# An antibody Fv against Saccharopolyspora EspC

The target is the excreted virulence factor EspC: MSESVSVSGHQALYVDLDRAPELLAELDGVREKYEAAQDVAYELSRIMPPFGDDVTVEVFRQLGERAQGGERSLFDTAQGMIDWIDGFKAAVQKAIDEHKRIDNETWMA

The starting Fv, numbered sequentially along its heavy (H:) and light (L:) chains, is: VH: QVQLVQSGAEVKKPGASVKVSCKASGYSVNRFYIHWVRQAPGQGLEWMGEIGRSRTKKNYNEKFNTRVTMTRDTSTSTVYMELSSLRSEDTAVYYCVLVSFGISSPYINYWGQGTTVTVSS VL: DIQLTQSPSFLSASVGDRVTITCSASTSSYWIEWYQQKPGKAPKLLIYTVSNLQSGVPSRFSGSGSGTEFTLTISSLQPEDFATYYCHQLSSNSGTFGQGTKLEIK

All structures and binding outcomes here are computed predictions, not measurements.

## Light-chain loops and their heavy-chain partners

H:Arg55 forms a salt bridge with target Glu32, L:Ser29 has no steady contact, L:Tyr30 rests on target Arg61, and L:Ser92 grazes target Arg46. Is complex formation favoured or disfavoured by H:Arg55→Lys, L:Ser29→Gly, L:Tyr30→Ile and L:Ser92→Leu?

Neither, in the prediction, so the starting design stays. The salt bridge goes, while L:Ile30 meets target Met48 and L:Leu92 meets target Glu43. Gains and losses may cancel.

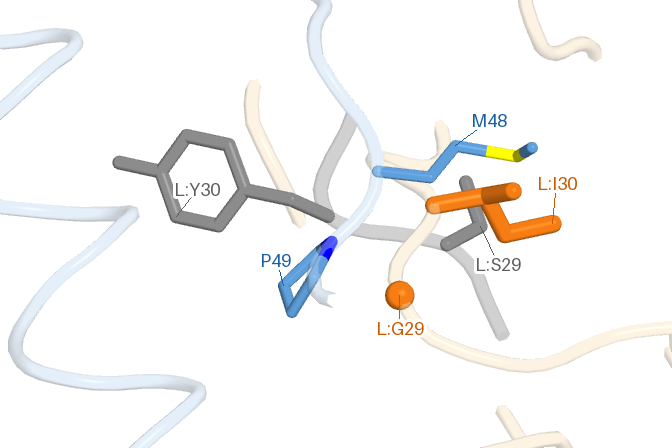
L:Tyr30→Ile and L:Ser29→Gly, with old side chains gray, new ones orange, and target Met48 and Pro49 blue. These views use one predicted model apiece and draw its polar contacts as dashes; some don't hold up in repeat predictions, and the text doesn't count them.

H:Gly52 lightly touches target Asp39, as L:Ser94 does target Arg46. Does binding survive H:Gly52→His and L:Ser94→Pro intact?

No, it is predicted to weaken, and both swaps are dropped. No reliable bound arrangement emerges. Histidine may crowd the interface, or proline may distort its loop.

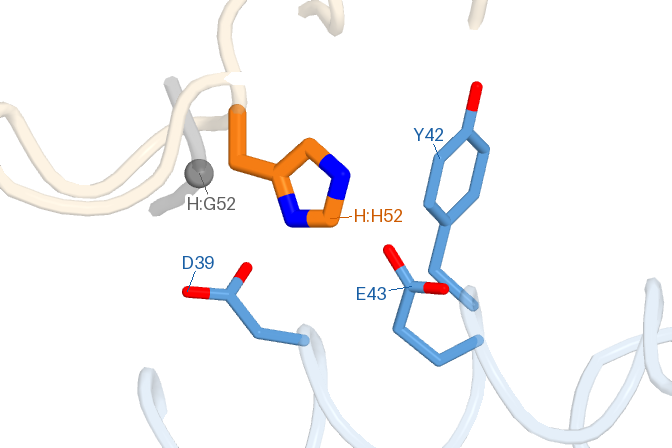
H:Gly52→His beside target Asp39, Tyr42 and Glu43.

H:Ile103 skims target Gln68 and Gly69, and L:Ser92 skims target Arg46. Would H:Ile103→Ser with L:Ser92→Tyr be a gain or a loss for binding?

Neither one, as modelled, so they are not kept. L:Tyr92 lies against target Glu43 and forms a backbone hydrogen bond with Arg46. That arginine loses its bonds to H:Glu50 and L:Ser91, suggesting an even trade.

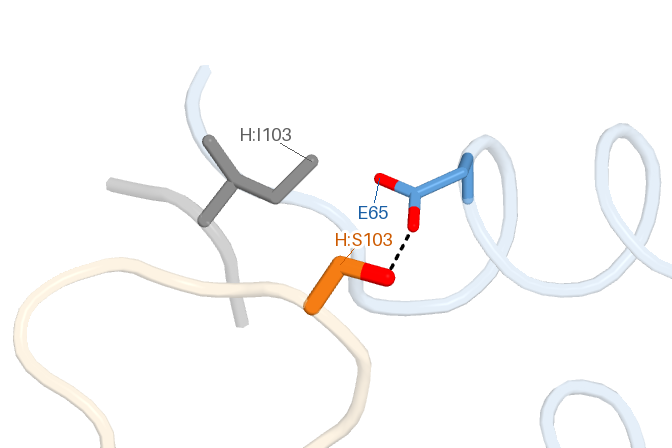
H:Ile103→Ser with target Glu65.

## CDR-H2 and the surrounding loops

H:Lys57 lies against target Asp39 and Glu43, forming a salt bridge with the latter. How would you describe the impact of H:Lys57→Tyr on binding?

Strongly positive, by prediction, making this the best design so far. Tyrosine touches both acids, hydrogen-bonds to target Glu43 and also reaches target Tyr42. Its broad ring probably covers this helix face better than a flexible lysine.

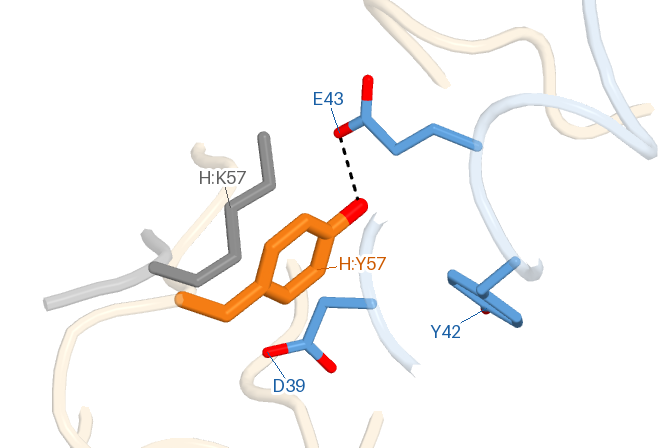
H:Lys57→Tyr beside target Asp39, Tyr42 and Glu43.

H:Phe101 now contacts target Tyr42, Ser45 and Gln68, and L:Ser91 contacts target Met48. Is complex formation favoured or disfavoured by H:Phe101→Asn and L:Ser91→Gly?

Neither; computed binding is about the same, and the pair is set aside. H:Asn101 hydrogen-bonds to target Gln68, perhaps offsetting the packing lost at both positions.

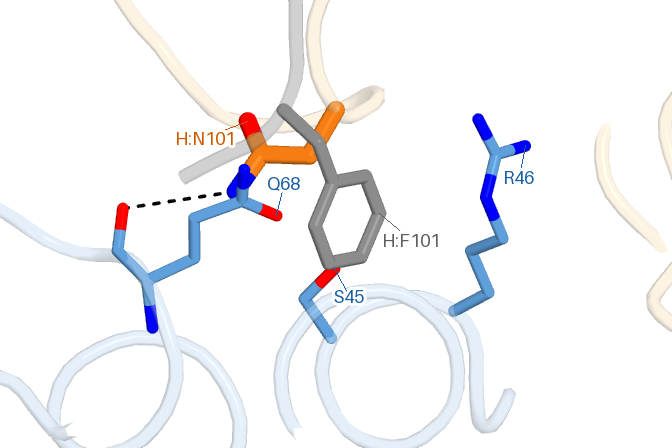
H:Phe101→Asn with target Ser45, Arg46 and Gln68.

H:Tyr33 hydrogen-bonds to target Gln38 and Asp39 and rests against Tyr42 and Phe75. H:Gly52 grazes target Asp39, H:Ile103 contacts target Gly69 and Asp76, and L:Trp31 bonds to target Ser45. Does binding survive H:Tyr33→Pro, H:Gly52→Arg, H:Ile103→Leu and L:Trp31→Leu intact?

No, predicted binding weakens greatly, and all are discarded. The complex cannot be modelled with confidence. Losing two hydrogen-bonding aromatics is a plausible cause, though no single swap can be blamed.

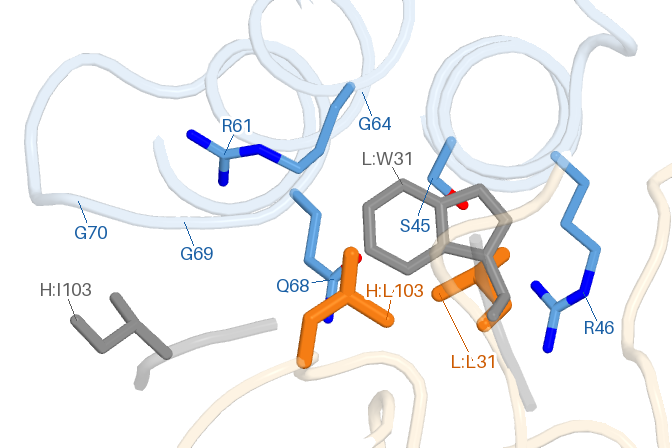
H:Ile103→Leu and L:Trp31→Leu with target residues including Ser45, Arg46, Gln68 and Gly69.

H:Arg53 contacts target Glu35 and hydrogen-bonds to Gln38, Gln79 and, through its backbone, Asp39. H:Asn109 has no steady contact. Would H:Arg53→Leu with H:Asn109→Glu be a gain or a loss?

A predicted gain, and both are carried forward. H:Leu53 keeps the backbone bond and settles against target Gln38 and Phe75, while H:Glu109 stays off the target. Hydrophobic packing may be worth more here than exposed hydrogen bonds, but the more negative overall charge could also matter.

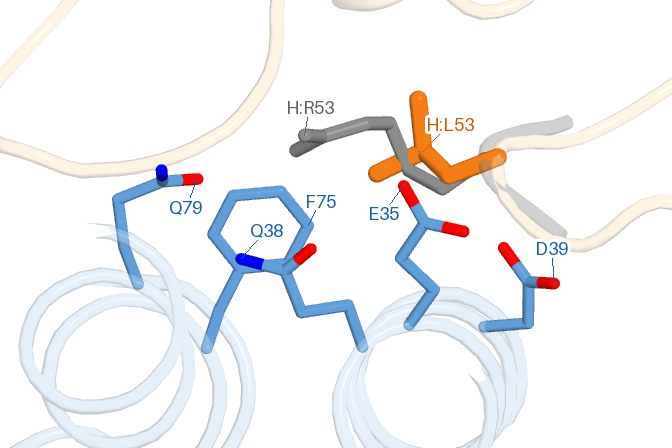
H:Arg53→Leu among target Glu35, Gln38, Asp39, Phe75 and Gln79.

H:Arg55 touches target Glu32 and bonds to it through its own backbone, while H:Ser104 brushes target Asp76. How would you describe the impact of H:Arg55→Lys and H:Ser104→Asp?

Negligible, in the model, so neither is retained. Lysine reproduces arginine's contacts, and H:Ser104 apparently had little to lose.

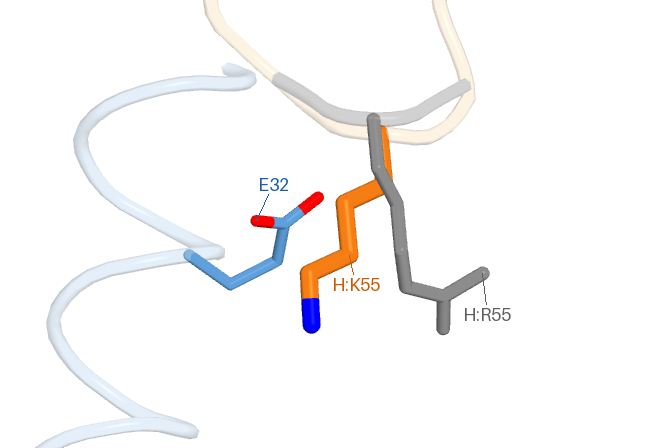
H:Arg55→Lys beside target Glu32.

## From CDR-H1 to CDR-H3

H:Tyr33 hydrogen-bonds to target Gln38 and Asp39 and leans on Tyr42, while H:Thr56 just reaches target Glu32. Is complex formation favoured or disfavoured by H:Tyr33→Lys and H:Thr56→Arg?

Strongly disfavoured, by prediction, and both are rejected. No dependable pose is found. Added positive charge seemingly cannot replace the ring, even beside acidic residues, although the arginine may share responsibility.

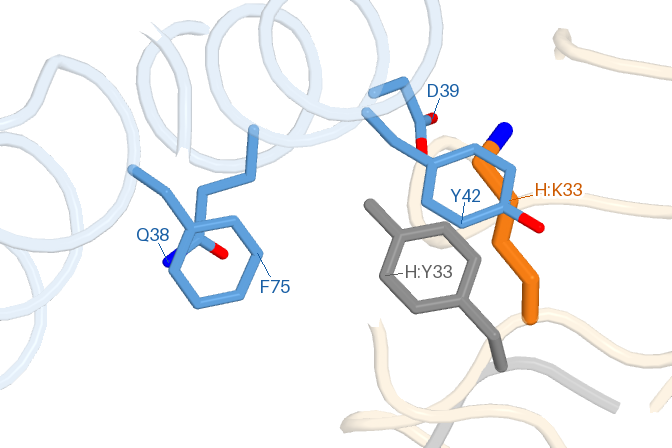
H:Tyr33→Lys with target Gln38, Asp39, Tyr42 and Phe75.

H:Phe101 sits against target Tyr42 and Gln68. Does binding survive H:Phe101→Met intact?

Yes, predicted binding is intact but no better, so phenylalanine stays. Methionine touches the same residues, suggesting, as asparagine did, that a ring is optional here.

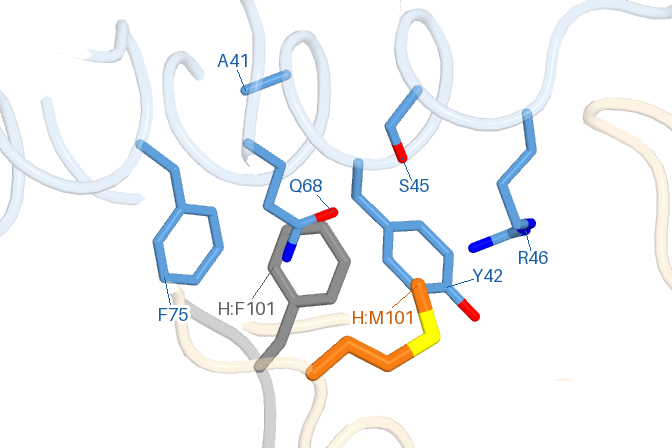
H:Phe101→Met with target residues including Tyr42, Gln68 and Phe75.

H:Gly102 makes only glancing contact with target Gln68 and Asp76. Would H:Gly102→Lys be a gain or a loss?

Neither one, as computed, and glycine remains. Lysine finds no steady partner, not even target Asp76, so its charge probably goes unused.

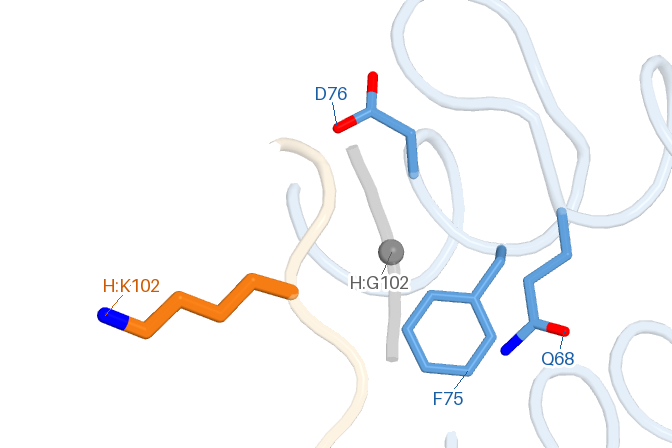
H:Gly102→Lys with target Gln68, Phe75 and Asp76.

The same glycine still skims target Gln68 and Asp76. How would you describe the impact of H:Gly102→Ser?

Negligible, the prediction suggests, and it is not adopted. Serine makes no lasting contact, although L:Tyr30 picks up target Val57. Position H:102 appears tolerant.

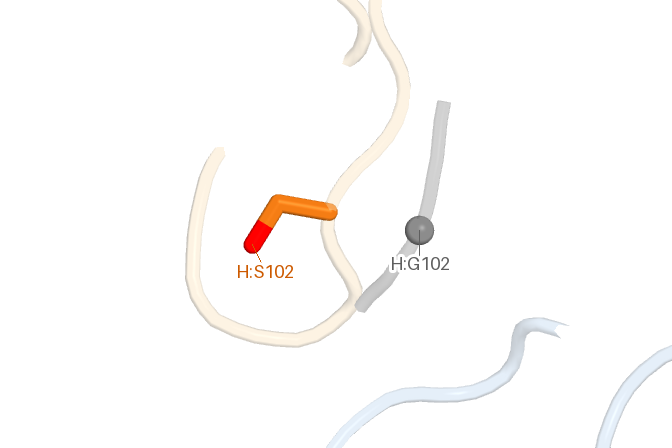
H:Gly102→Ser, with no target residue near enough to draw.

## Around target Asp39 and Tyr42

H:Tyr57 covers target Asp39, Tyr42 and Glu43. Is complex formation favoured or disfavoured by H:Tyr57→Lys?

Heavily disfavoured in the model, so tyrosine stays. The salt bridge to target Glu43 returns, but contact with target Tyr42 disappears. The ring's coverage seems to outweigh charge pairing.

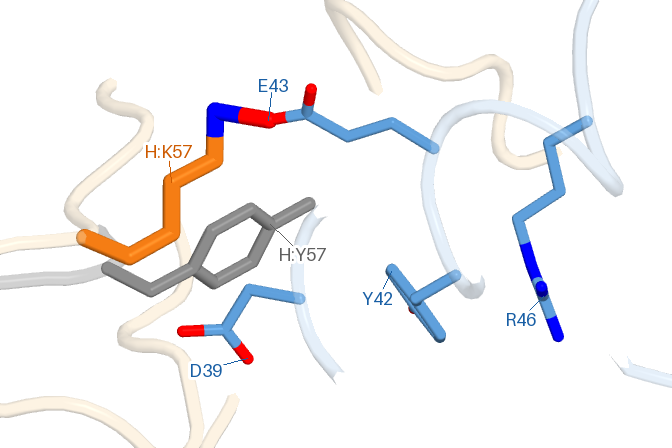
H:Tyr57→Lys with target Asp39, Tyr42, Glu43 and Arg46.

H:Tyr57 spans that same patch, and H:Ser104 brushes target Asp76. Does binding survive H:Tyr57→Asp and H:Ser104→Arg intact?

No, it is expected to weaken sharply, and the pair is dropped. H:Arg104 reaches target Arg61, while H:Asp57 sits close to target Asp39 and Glu43. Like-charge repulsion probably compounds the loss of the ring, though this round does not separate the swaps.

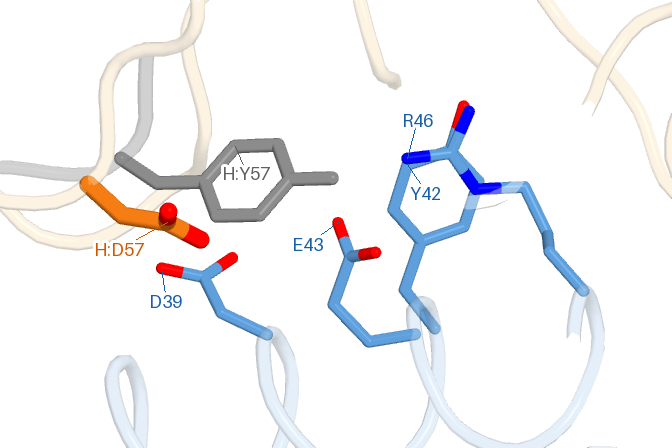
H:Tyr57→Asp with target Asp39, Tyr42, Glu43 and Arg46.

H:Tyr33 bonds to target Asp39 and the Gln38 backbone while resting on Tyr42. Would H:Tyr33→Asn be a gain or a loss?

A predicted loss, so tyrosine is retained. Asparagine keeps only the contact with target Tyr42, and the binder shifts, rearranging light-chain contacts. It is probably too short to reach the hydroxyl's partners.

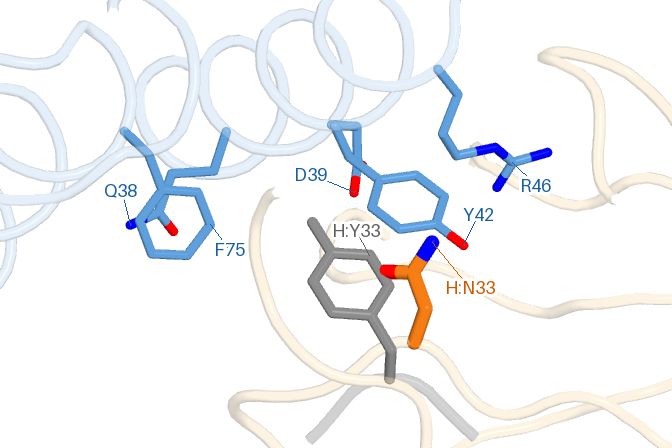
H:Tyr33→Asn with target Gln38, Asp39, Tyr42, Arg46 and Phe75.

## The interface rim

L:Tyr30 hydrogen-bonds to the target backbone at Ser45 and Phe60 and lies against Pro49, Phe60 and Arg61. How would you describe the impact of L:Tyr30→His?

Negligible, as predicted, leaving the best design so far unchanged. Histidine gives up that packing but bonds to the target backbone at Ser45 and Ile47, which, with new heavy-chain contacts, may compensate.

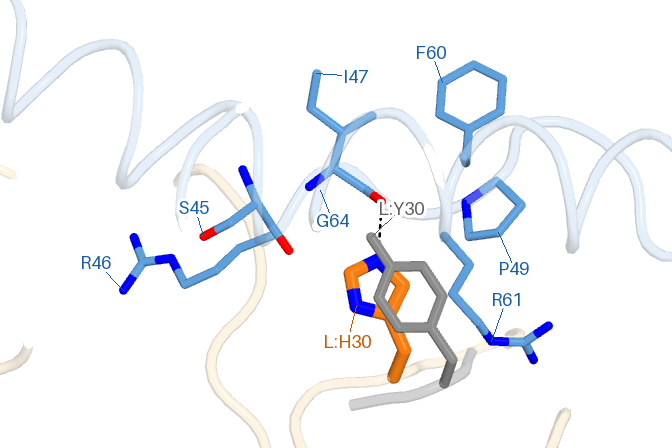
L:Tyr30→His with target residues including Ser45, Ile47, Pro49 and Phe60.

H:Ile103 contacts target Gly69, Gly70 and Asp76, with a backbone bond to the aspartate. H:Val29, H:Asn30 and H:Ile108 have no steady contacts. Is complex formation favoured or disfavoured by H:Val29→Ile, H:Asn30→Thr, H:Ile103→Gly and H:Ile108→Thr?

Favoured, in the prediction, and all are kept. Of the new residues, only H:Thr30 even grazes the target, at Glu35. Elsewhere, H:Arg31, H:Leu53 and L:Ser28 gain contact with target Gln79, Glu35 and Pro49 respectively, while H:His35 loses its bond to target Tyr42. The loops may have resettled, but the contacts do not clearly explain the result.

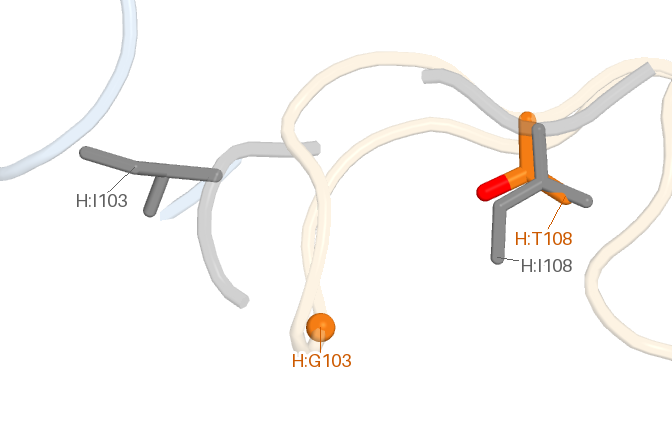
H:Ile103→Gly and H:Ile108→Thr, with no target residue near enough to draw.

## The whole interface

The best design overall carries H:Val29→Ile, H:Asn30→Thr, H:Arg53→Leu, H:Lys57→Tyr, H:Ile103→Gly, H:Ile108→Thr and H:Asn109→Glu. It is predicted to bind far better than the start, with moderate confidence in its modelled interface.

Its sequence is: VH: QVQLVQSGAEVKKPGASVKVSCKASGYSITRFYIHWVRQAPGQGLEWMGEIGLSRTYKNYNEKFNTRVTMTRDTSTSTVYMELSSLRSEDTAVYYCVLVSFGGSSPYTEYWGQGTTVTVSS VL: DIQLTQSPSFLSASVGDRVTITCSASTSSYWIEWYQQKPGKAPKLLIYTVSNLQSGVPSRFSGSGSGTEFTLTISSLQPEDFATYYCHQLSSNSGTFGQGTKLEIK

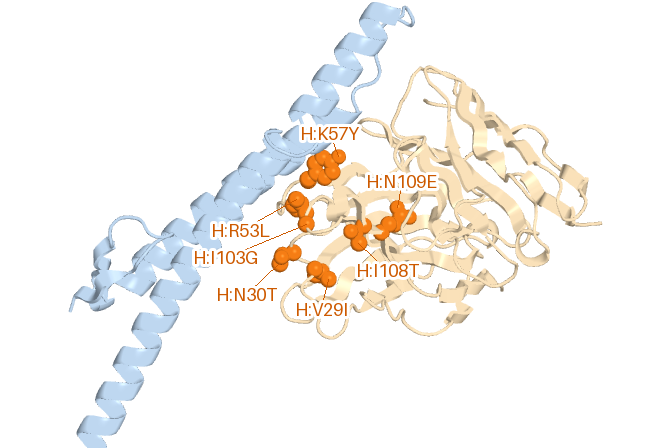
The final complex, with the target pale blue, the binder pale orange and changed side chains as orange spheres.

The predictions favour aromatic coverage of the target helix bearing Asp39, Tyr42 and Glu43. Tyrosines at H:57 and H:33 have the clearest support, the first spanning that patch and the second adding a hydrogen bond to target Asp39. Leucine at H:53, against target Phe75, and a small glycine at H:52 also appear favoured, though neither position is tested alone.

Around this core, H:Ser54 hydrogen-bonds to target Asp39, H:Arg31 and H:Arg55 pair with target Asp83 and Glu32, and the light chain meets the target from Ser45 to Pro49. Positions H:101, H:102 and L:30 tolerate the alternatives tried.

The predictions argue against trading either central tyrosine for a short or charged side chain. Acidic as this helix is, a well-placed ring appears to suit it better than a complementary charge.